Changing a nanobody against an archaeal ArsR family regulator

The target is an ArsR family transcriptional regulator from Candidatus Bathyarchaeota archaeon, or possibly one domain of it.

Target sequence: MEIEEVFSSKPRMKILRLVARLGALNVSDIARRIKLNYSTTNQHLKLLEAEGILQQRVYGRIRIYRFNDGAPKAIAVKNLIETWEQNK

Starting nanobody, numbered sequentially along the chain: QVQLVESGGGLVQPGGSLRLSCAASGFTISNYEMSWVRQAPGEGFEWVSSITPRGTVYDGDSAKGRFTTSRDDAKNTLYLQMSNLQPEDTGVYYCATLEEKYNKWYPSSWGQGTQVTVSS

Computed backbone of the complex, before any changes:
């Protein structure tokens, strides 16, 4: 996925900002906070996981997403968002 | 033999505090991400918190502002300090190690759990 595709989606950017601010959230909590249905939210999360930006922790039916701290791309995206939020 | 043993549970009044411990034996926790998970009677698991090998803590909604997760790698022990406990916090509390499978992270070892009961 091209960089402009990642950054051109308003829902996907809301997810990234939320996860950067709060650390880790389950899918239902993310959906509620960005005001989208579960299915659409899950589609965005799967895209971010496939790009190696977010990663899952799975506890039975509960799926927790957070940044993939082992991947340079994910670290860079998280740092961009954190720096932006701290300096606006 | 790999073993995780939770302790420190009990009966407490609403607003009270408990400190849970999870002692590991047969392996060292230093390289593992660890989690606290709980289960109320008749319900599924709820993720409470996780702590990475480097000490970064991630809290679930139930833990934010009330629970503090820590690890002491020298003592091979994971801790959960709980405060302002309420009846909805009642359940069995488990600790777990996490391992990666198929690009996702799952609990790989579990303790037997320690019961926390919050009741007036």
């Amino acid at each position: 996925m091209e960089i402009e595709e990642v950054f051109s989606s308003k829902p996907r950017m809301k997810i990234l900002r939320l996860v950067a601010r709060l650390g880790a959230l389950n899918v239902s909590d993310i959906a509620r906070r960005i005001k989208l249905n579960y299915s659409t939210t899950n589609q965005h999360l799967k895209l971010l996981e496939a790009e190696g930006i977010l990663q899952q922790r799975v506890y039975g039916r509960i799926r927790i997403y957070r940044f993939n701290d082992g991947a340079p791309k994910a670290i860079a995206v998280k740092n961009l968002i954190e720096t932006w939020e701290q300096n606006k | 033999q790999v073993q995780l043993v939770e302790s420190g549970g009990g009966l407490v009044q609403p607003g009270g505090s408990l400190r849970l411990s999870c002692a590991a034996s047969g392996f060292t926790i230093s390289n593992y991400e660890m989690s606290w998970v709980r289960q109320a009677p008749g319900e599924g698991f709820e993720w409470v918190s996780s702590i990475t090998p480097r000490g970064t803590v991630y809290d679930g909604d139930s833990a934010k502002g009330r629970f503090t997760t820590s690890r002491d790698d020298a003592k091979n022990t994971l801790y959960l300090q709980m405060s302002n406990l309420q009846p909805e916090d009642t359940g069995v509390y488990y600790c777990a190690t996490l391992e990666e499978k198929y690009n996702k992270w799952y609990p790989s070892s579990w303790g037997q759990g320690t019961q926390v009961t919050v009741s007036s």

Every structure and every effect on binding described here is a computed prediction, not a measurement.

What happens with K104L, in the binder's CDR3? The lysine forms a salt bridge with E49 on a target helix and rests against the target's Q56 and V58. The mutant scores far below the starting design, our first reference, and has no reliable pose. Leucine can offer hydrophobic contact but cannot pair with a glutamate, which suggests that the charge matters.

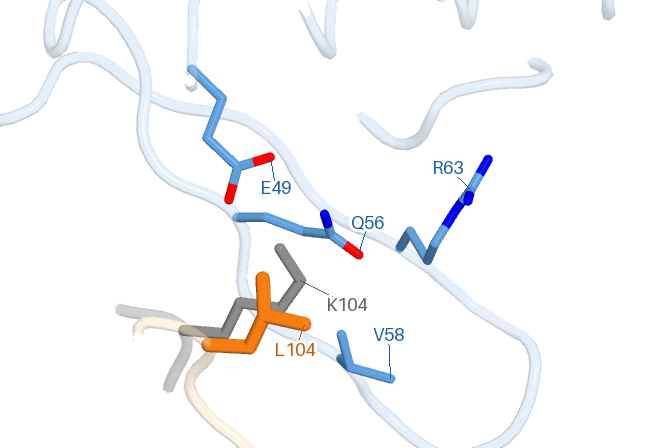
K104L beside target E49, Q56, V58 and R63, with the old side chain gray, the new one orange and target residues blue. These views use one predicted model apiece and draw its polar contacts as dashes; the discussion ignores those that don't recur across predictions.

How about L98V, also in CDR3, where leucine lies against Y59 on a target strand? Predicted affinity falls steeply, and the binder's placement becomes uncertain. Valine is shorter and branches closer to the backbone, so it may fail to reach the tyrosine ring.

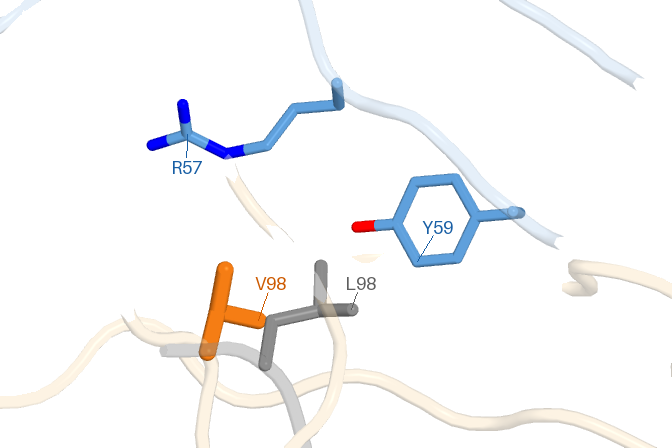
L98V beside target R57 and Y59.

What does W105F do? This CDR3 tryptophan hydrogen-bonds to the target's Q55 and lies against Q55 and R57, while its backbone pairs with Q56 and V58. The mutant scores above the reference and takes its place. Phenylalanine keeps the packing and backbone pairing but gives up the hydrogen bond to Q55. That bond appears dispensable, and the smaller ring may sit more comfortably on the strand.

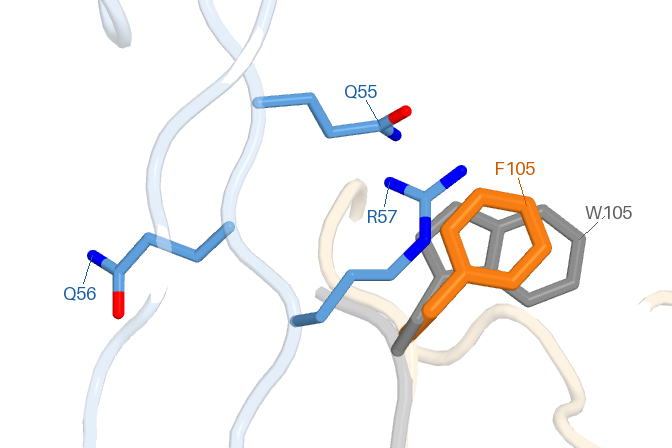
W105F beside target Q55, Q56 and R57.

Turning to CDR2, what follows from Y58R? The binder's tyrosine covers the target's loop residues G23 and A24, contacts R66 and hydrogen-bonds to D69. Predicted affinity falls sharply, with no dependable pose. Arginine could in principle pair with D69, but it removes the ring and brings positive charge near R66, and either could be the cost.

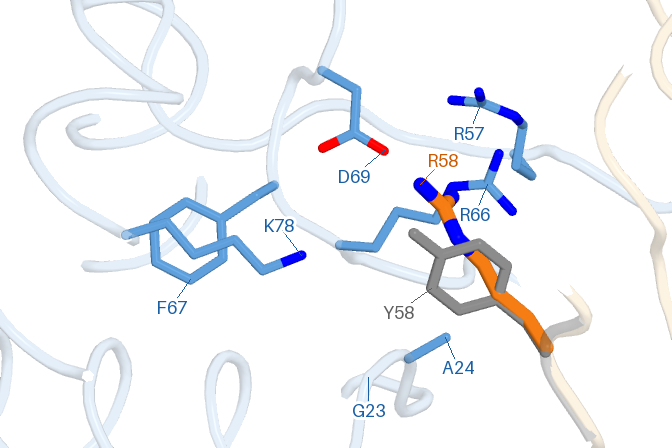
Y58R, laid onto the earlier design's pose, near target G23, A24, R66 and D69.

Where does P107S take us? This CDR3 proline sits against the target's Y59. The mutant scores below the reference. Serine still touches Y59 and adds a backbone hydrogen bond with the target's V58. Elsewhere, binder W110 meets Y59 and K104 shifts its packing from V58 to E49, while binder W47 loses a hydrogen bond to Y59. A small polar side chain may be too poor a partner for the ring for the new backbone bond to compensate.

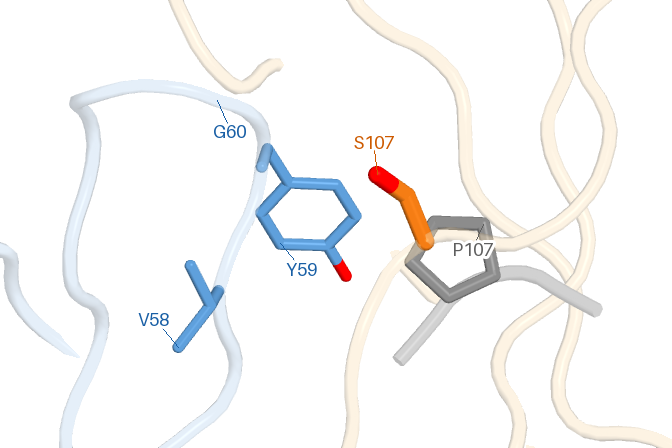
P107S beside target V58, Y59 and G60.

And S35R, in CDR1, where serine touches the target's Y59 and hydrogen-bonds to it? This mutant scores far below the reference and cannot be placed with confidence. Binder V37, W47, S50 and L98 also surround that tyrosine, so there is probably no room for a long, charged side chain.

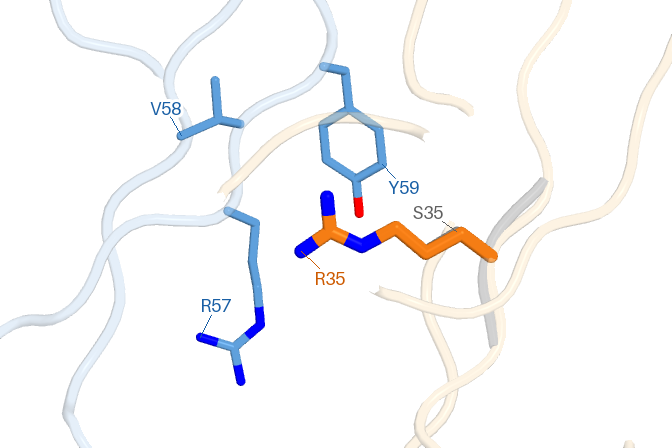
S35R, laid onto the earlier design's pose, near target R57, V58 and Y59.

What would you expect from F105K? The binder's phenylalanine rests on the target's Q55 and R57 and pairs through its backbone with Q56 and V58. Predicted affinity falls a long way, and no trustworthy pose emerges. Lysine lacks the flat face shared by tryptophan and phenylalanine, and R57 may also repel it.

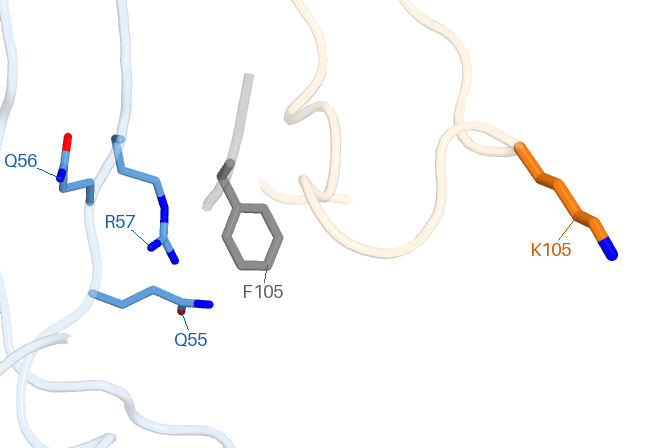
F105K, laid onto the earlier design's pose, near target Q55, Q56 and R57.

What about the opposite charge, F105E, replacing the same ring against the target's Q55 and R57? The mutant scores far below the reference, again without a settled pose. Glutamate might have paired with R57, but since both charges do badly, the missing aromatic surface is the likelier explanation.

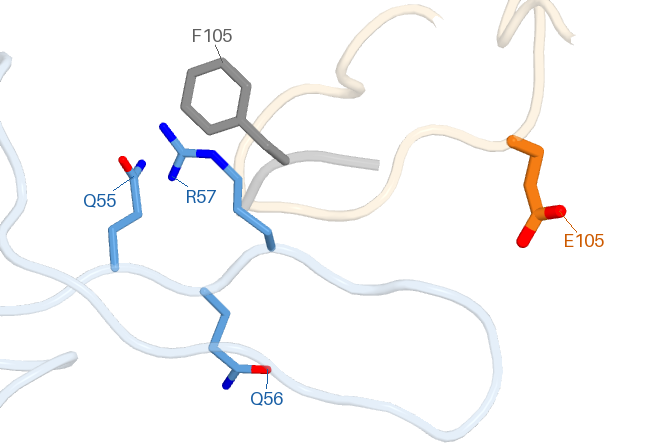
F105E, laid onto the earlier design's pose, near target Q55, Q56 and R57.

How does K104R fare, replacing the lysine that bridges to the target's E49 and touches Q56 and V58? Predicted affinity rises, and this mutant, which also carries F105, becomes the reference. Arginine keeps those contacts and adds packing against E49. Its broad charged tip probably engages the glutamate more fully, enough to outweigh coming close to the target's positive R63.

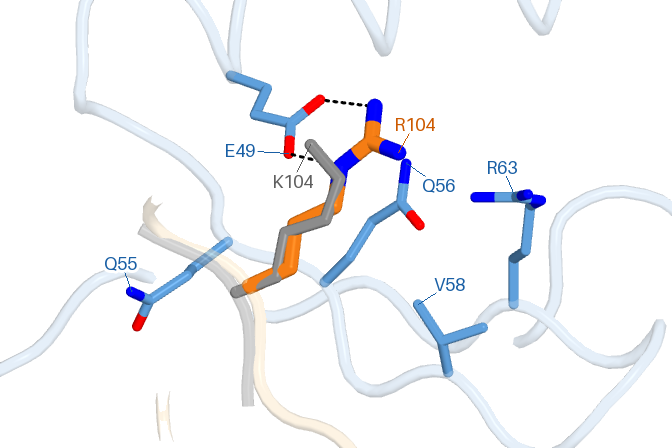
K104R beside target E49, Q55, Q56, V58 and R63.

What then of R104L? The binder's arginine pairs with the target's E49 and contacts Q56 and V58, with R63 nearby. The mutant scores far below the reference, and its pose is unreliable. Leucine removes any repulsion from R63 but also the salt bridge. Taken together, the changes here point to a need for a long, positive side chain.

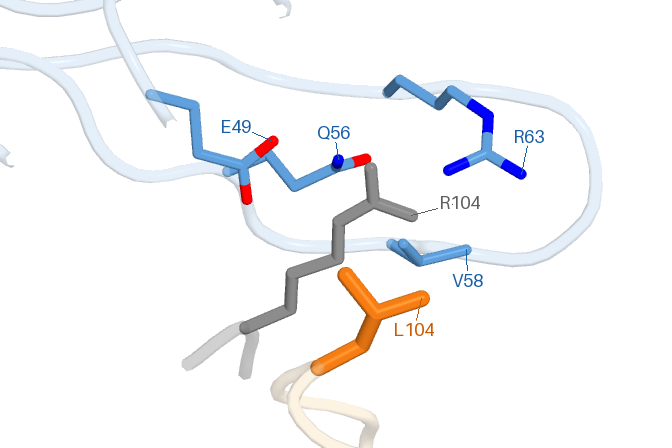
R104L beside target E49, Q56, V58 and R63.

Back in CDR2, how does Y58E compare? The tyrosine lies over the target's G23, A24 and R66 and hydrogen-bonds to D69. Predicted affinity falls heavily, leaving no convincing pose. Glutamate could attract R66 but could also repel D69. As with arginine, a flexible charged group seems no substitute for a ring on this loop.

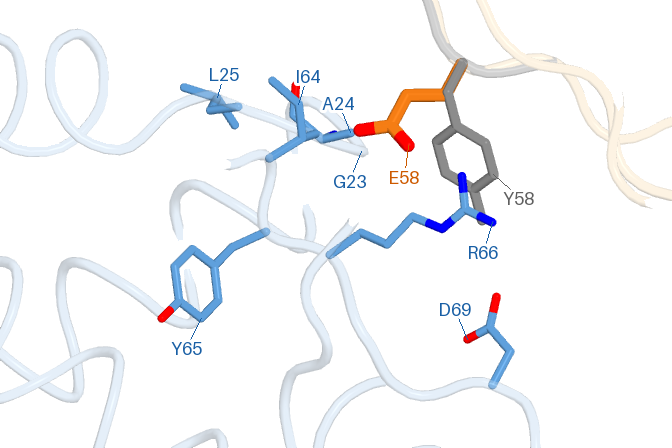
Y58E, laid onto the earlier design's pose, near target G23, A24, R66 and D69.

What comes of E33Q, in CDR1? The binder's glutamate forms salt bridges with the target's R57 and R66. The mutant scores far below the reference and has no secure placement. Glutamine is nearly the same size and shape, so the loss of negative charge between these arginines is the probable cause.

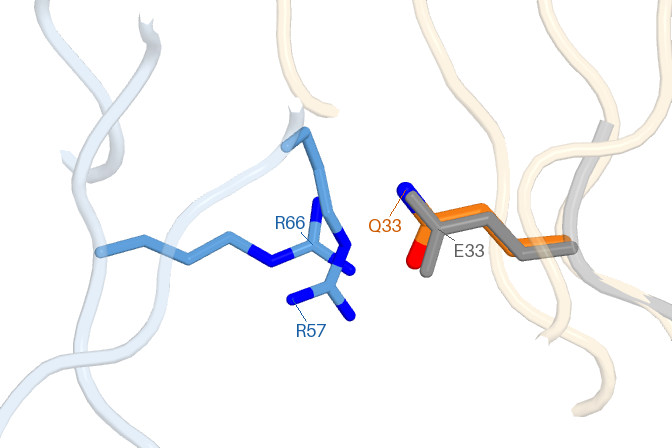
E33Q, laid onto the earlier design's pose, near target R57 and R66.

What is the effect of Y106I, where the CDR3 tyrosine leans on the target's V58? Predicted affinity falls markedly. Isoleucine still contacts V58, but binder W47 loses its hydrogen bond to target Y59, N103 its backbone bond to Q55, and R104 its packing on E49. These scattered losses suggest that the tyrosine helps hold the loop and its neighbors in position.

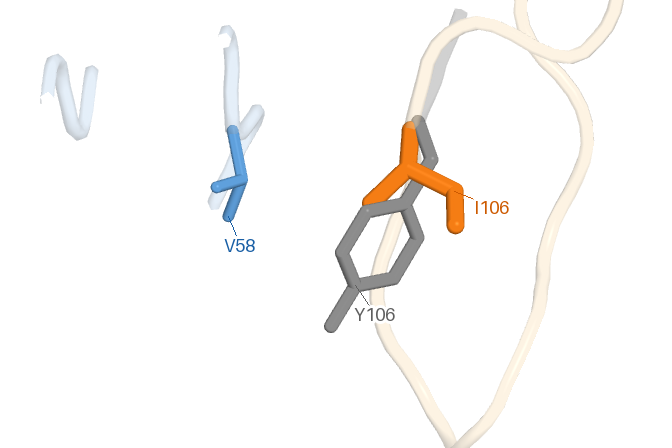
Y106I beside target V58.

And T52I, at a CDR2 threonine that only grazes the target's R66? The mutant scores about level with the reference, which is retained. Isoleucine brushes the target's R66 and D69, and binder E100 gains a hydrogen bond to Q55. Position 52 seems too peripheral for this change to matter much.

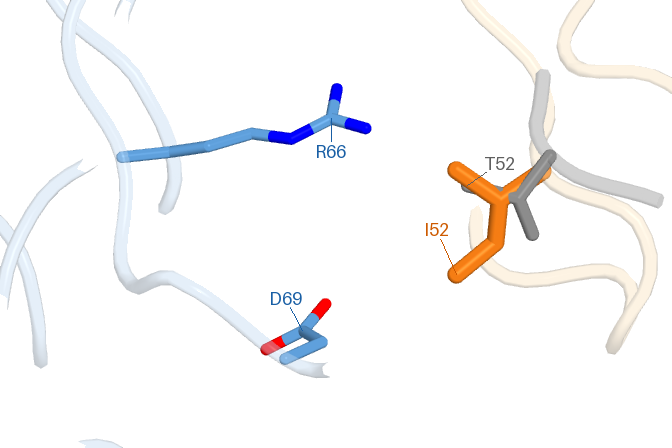
T52I beside target R66 and D69.

How does Y106V turn out, replacing the tyrosine against the target's V58 with a smaller side chain? It scores far below the reference. Valine hardly reaches V58, binder W47 loses its bond to target Y59, and R104 loses both its packing and its salt bridge with E49. Since isoleucine kept the V58 contact and also did badly, the ring's support of the loop probably counts for more than that contact alone.

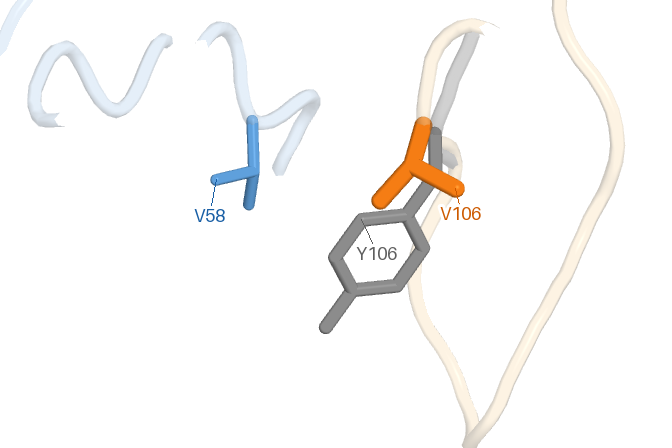
Y106V beside target V58.

What do you make of P107V, at the binder's proline against the target's Y59? Predicted affinity rises, and the mutant becomes the reference. Valine packs against Y59 and, unlike proline, has a backbone NH, consistent with its new backbone bond to the target's V58. Binder W110 also reaches Y59, and D61 gains a salt bridge with target R33. Serine gained the same backbone bond and W110 contact yet scored lower, so valine's advantage probably lies in its hydrophobic, strand-favoring side chain, perhaps helped by the new salt bridge.

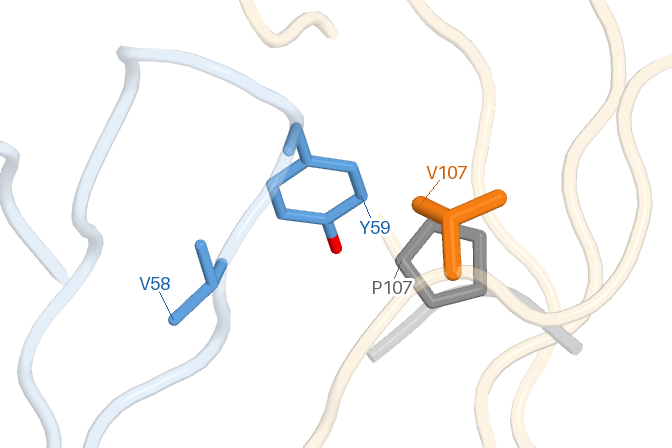
P107V beside target V58 and Y59.

What happens with Y58L, when the binder's tyrosine is resting on the target's G23, A24 and R66? The mutant scores far below the reference. Leucine keeps contact with G23 and R66 but loses A24. New contacts, from binder F45 to target I62 and a hydrogen bond from R104 to Q56, do not make up the difference. With arginine and glutamate also doing poorly, the broad ring appears to be what this patch needs.

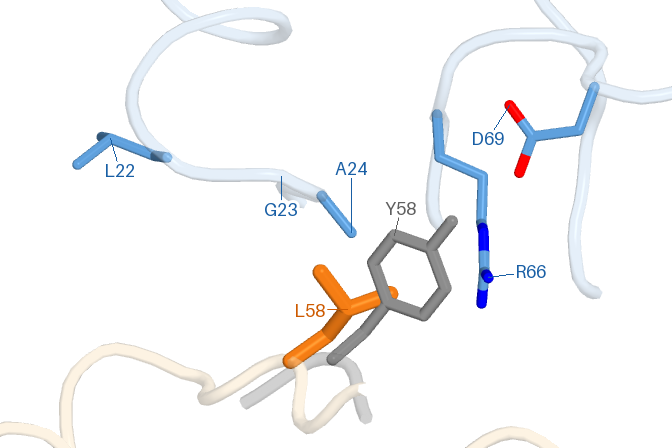
Y58L beside target L22, G23, A24, R66 and D69.

The best design overall carries K104R, W105F and P107V. It scores far above the start, and its interface is predicted with confidence.

Final sequence: QVQLVESGGGLVQPGGSLRLSCAASGFTISNYEMSWVRQAPGEGFEWVSSITPRGTVYDGDSAKGRFTTSRDDAKNTLYLQMSNLQPEDTGVYYCATLEEKYNRFYVSSWGQGTQVTVSS

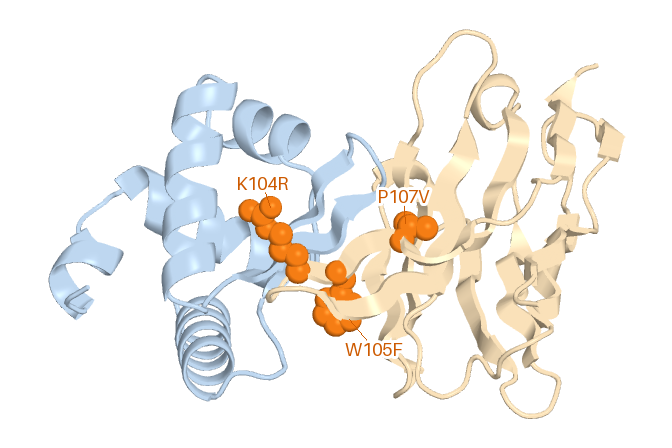
The final complex, with the target pale blue, the binder pale orange and the side chains that differ from the start as orange spheres.

So what does this target want from a binder? The predictions favor a CDR3 that runs along the target strand from Q55 to Y59, pairing with it through the backbone at binder positions 105 and 107. Position 105 does best with an aromatic ring, phenylalanine ahead of tryptophan, and position 106 with tyrosine. At 107 they favor valine, which combines a free backbone NH with hydrophobic packing.

The target's Y59 is the hub of the modelled interface, enclosed by binder S35, V37, W47, S50, L98, V107 and W110. Size seems critical there, with a small side chain favored at 35 and the reach of leucine at 98. Around this hub, the predictions favor a negative charge at binder 33 for the target's R57 and R66, a positive one at 104 for E49, preferably arginine, and tyrosine at binder 58 to cover G23, A24 and R66. Position 52 tolerates isoleucine without gain.

They count against neutralizing binder 33 or 104, replacing the rings at 58, 105 or 106 with charged or aliphatic side chains, and crowding the target's Y59 or leaving it thinly covered.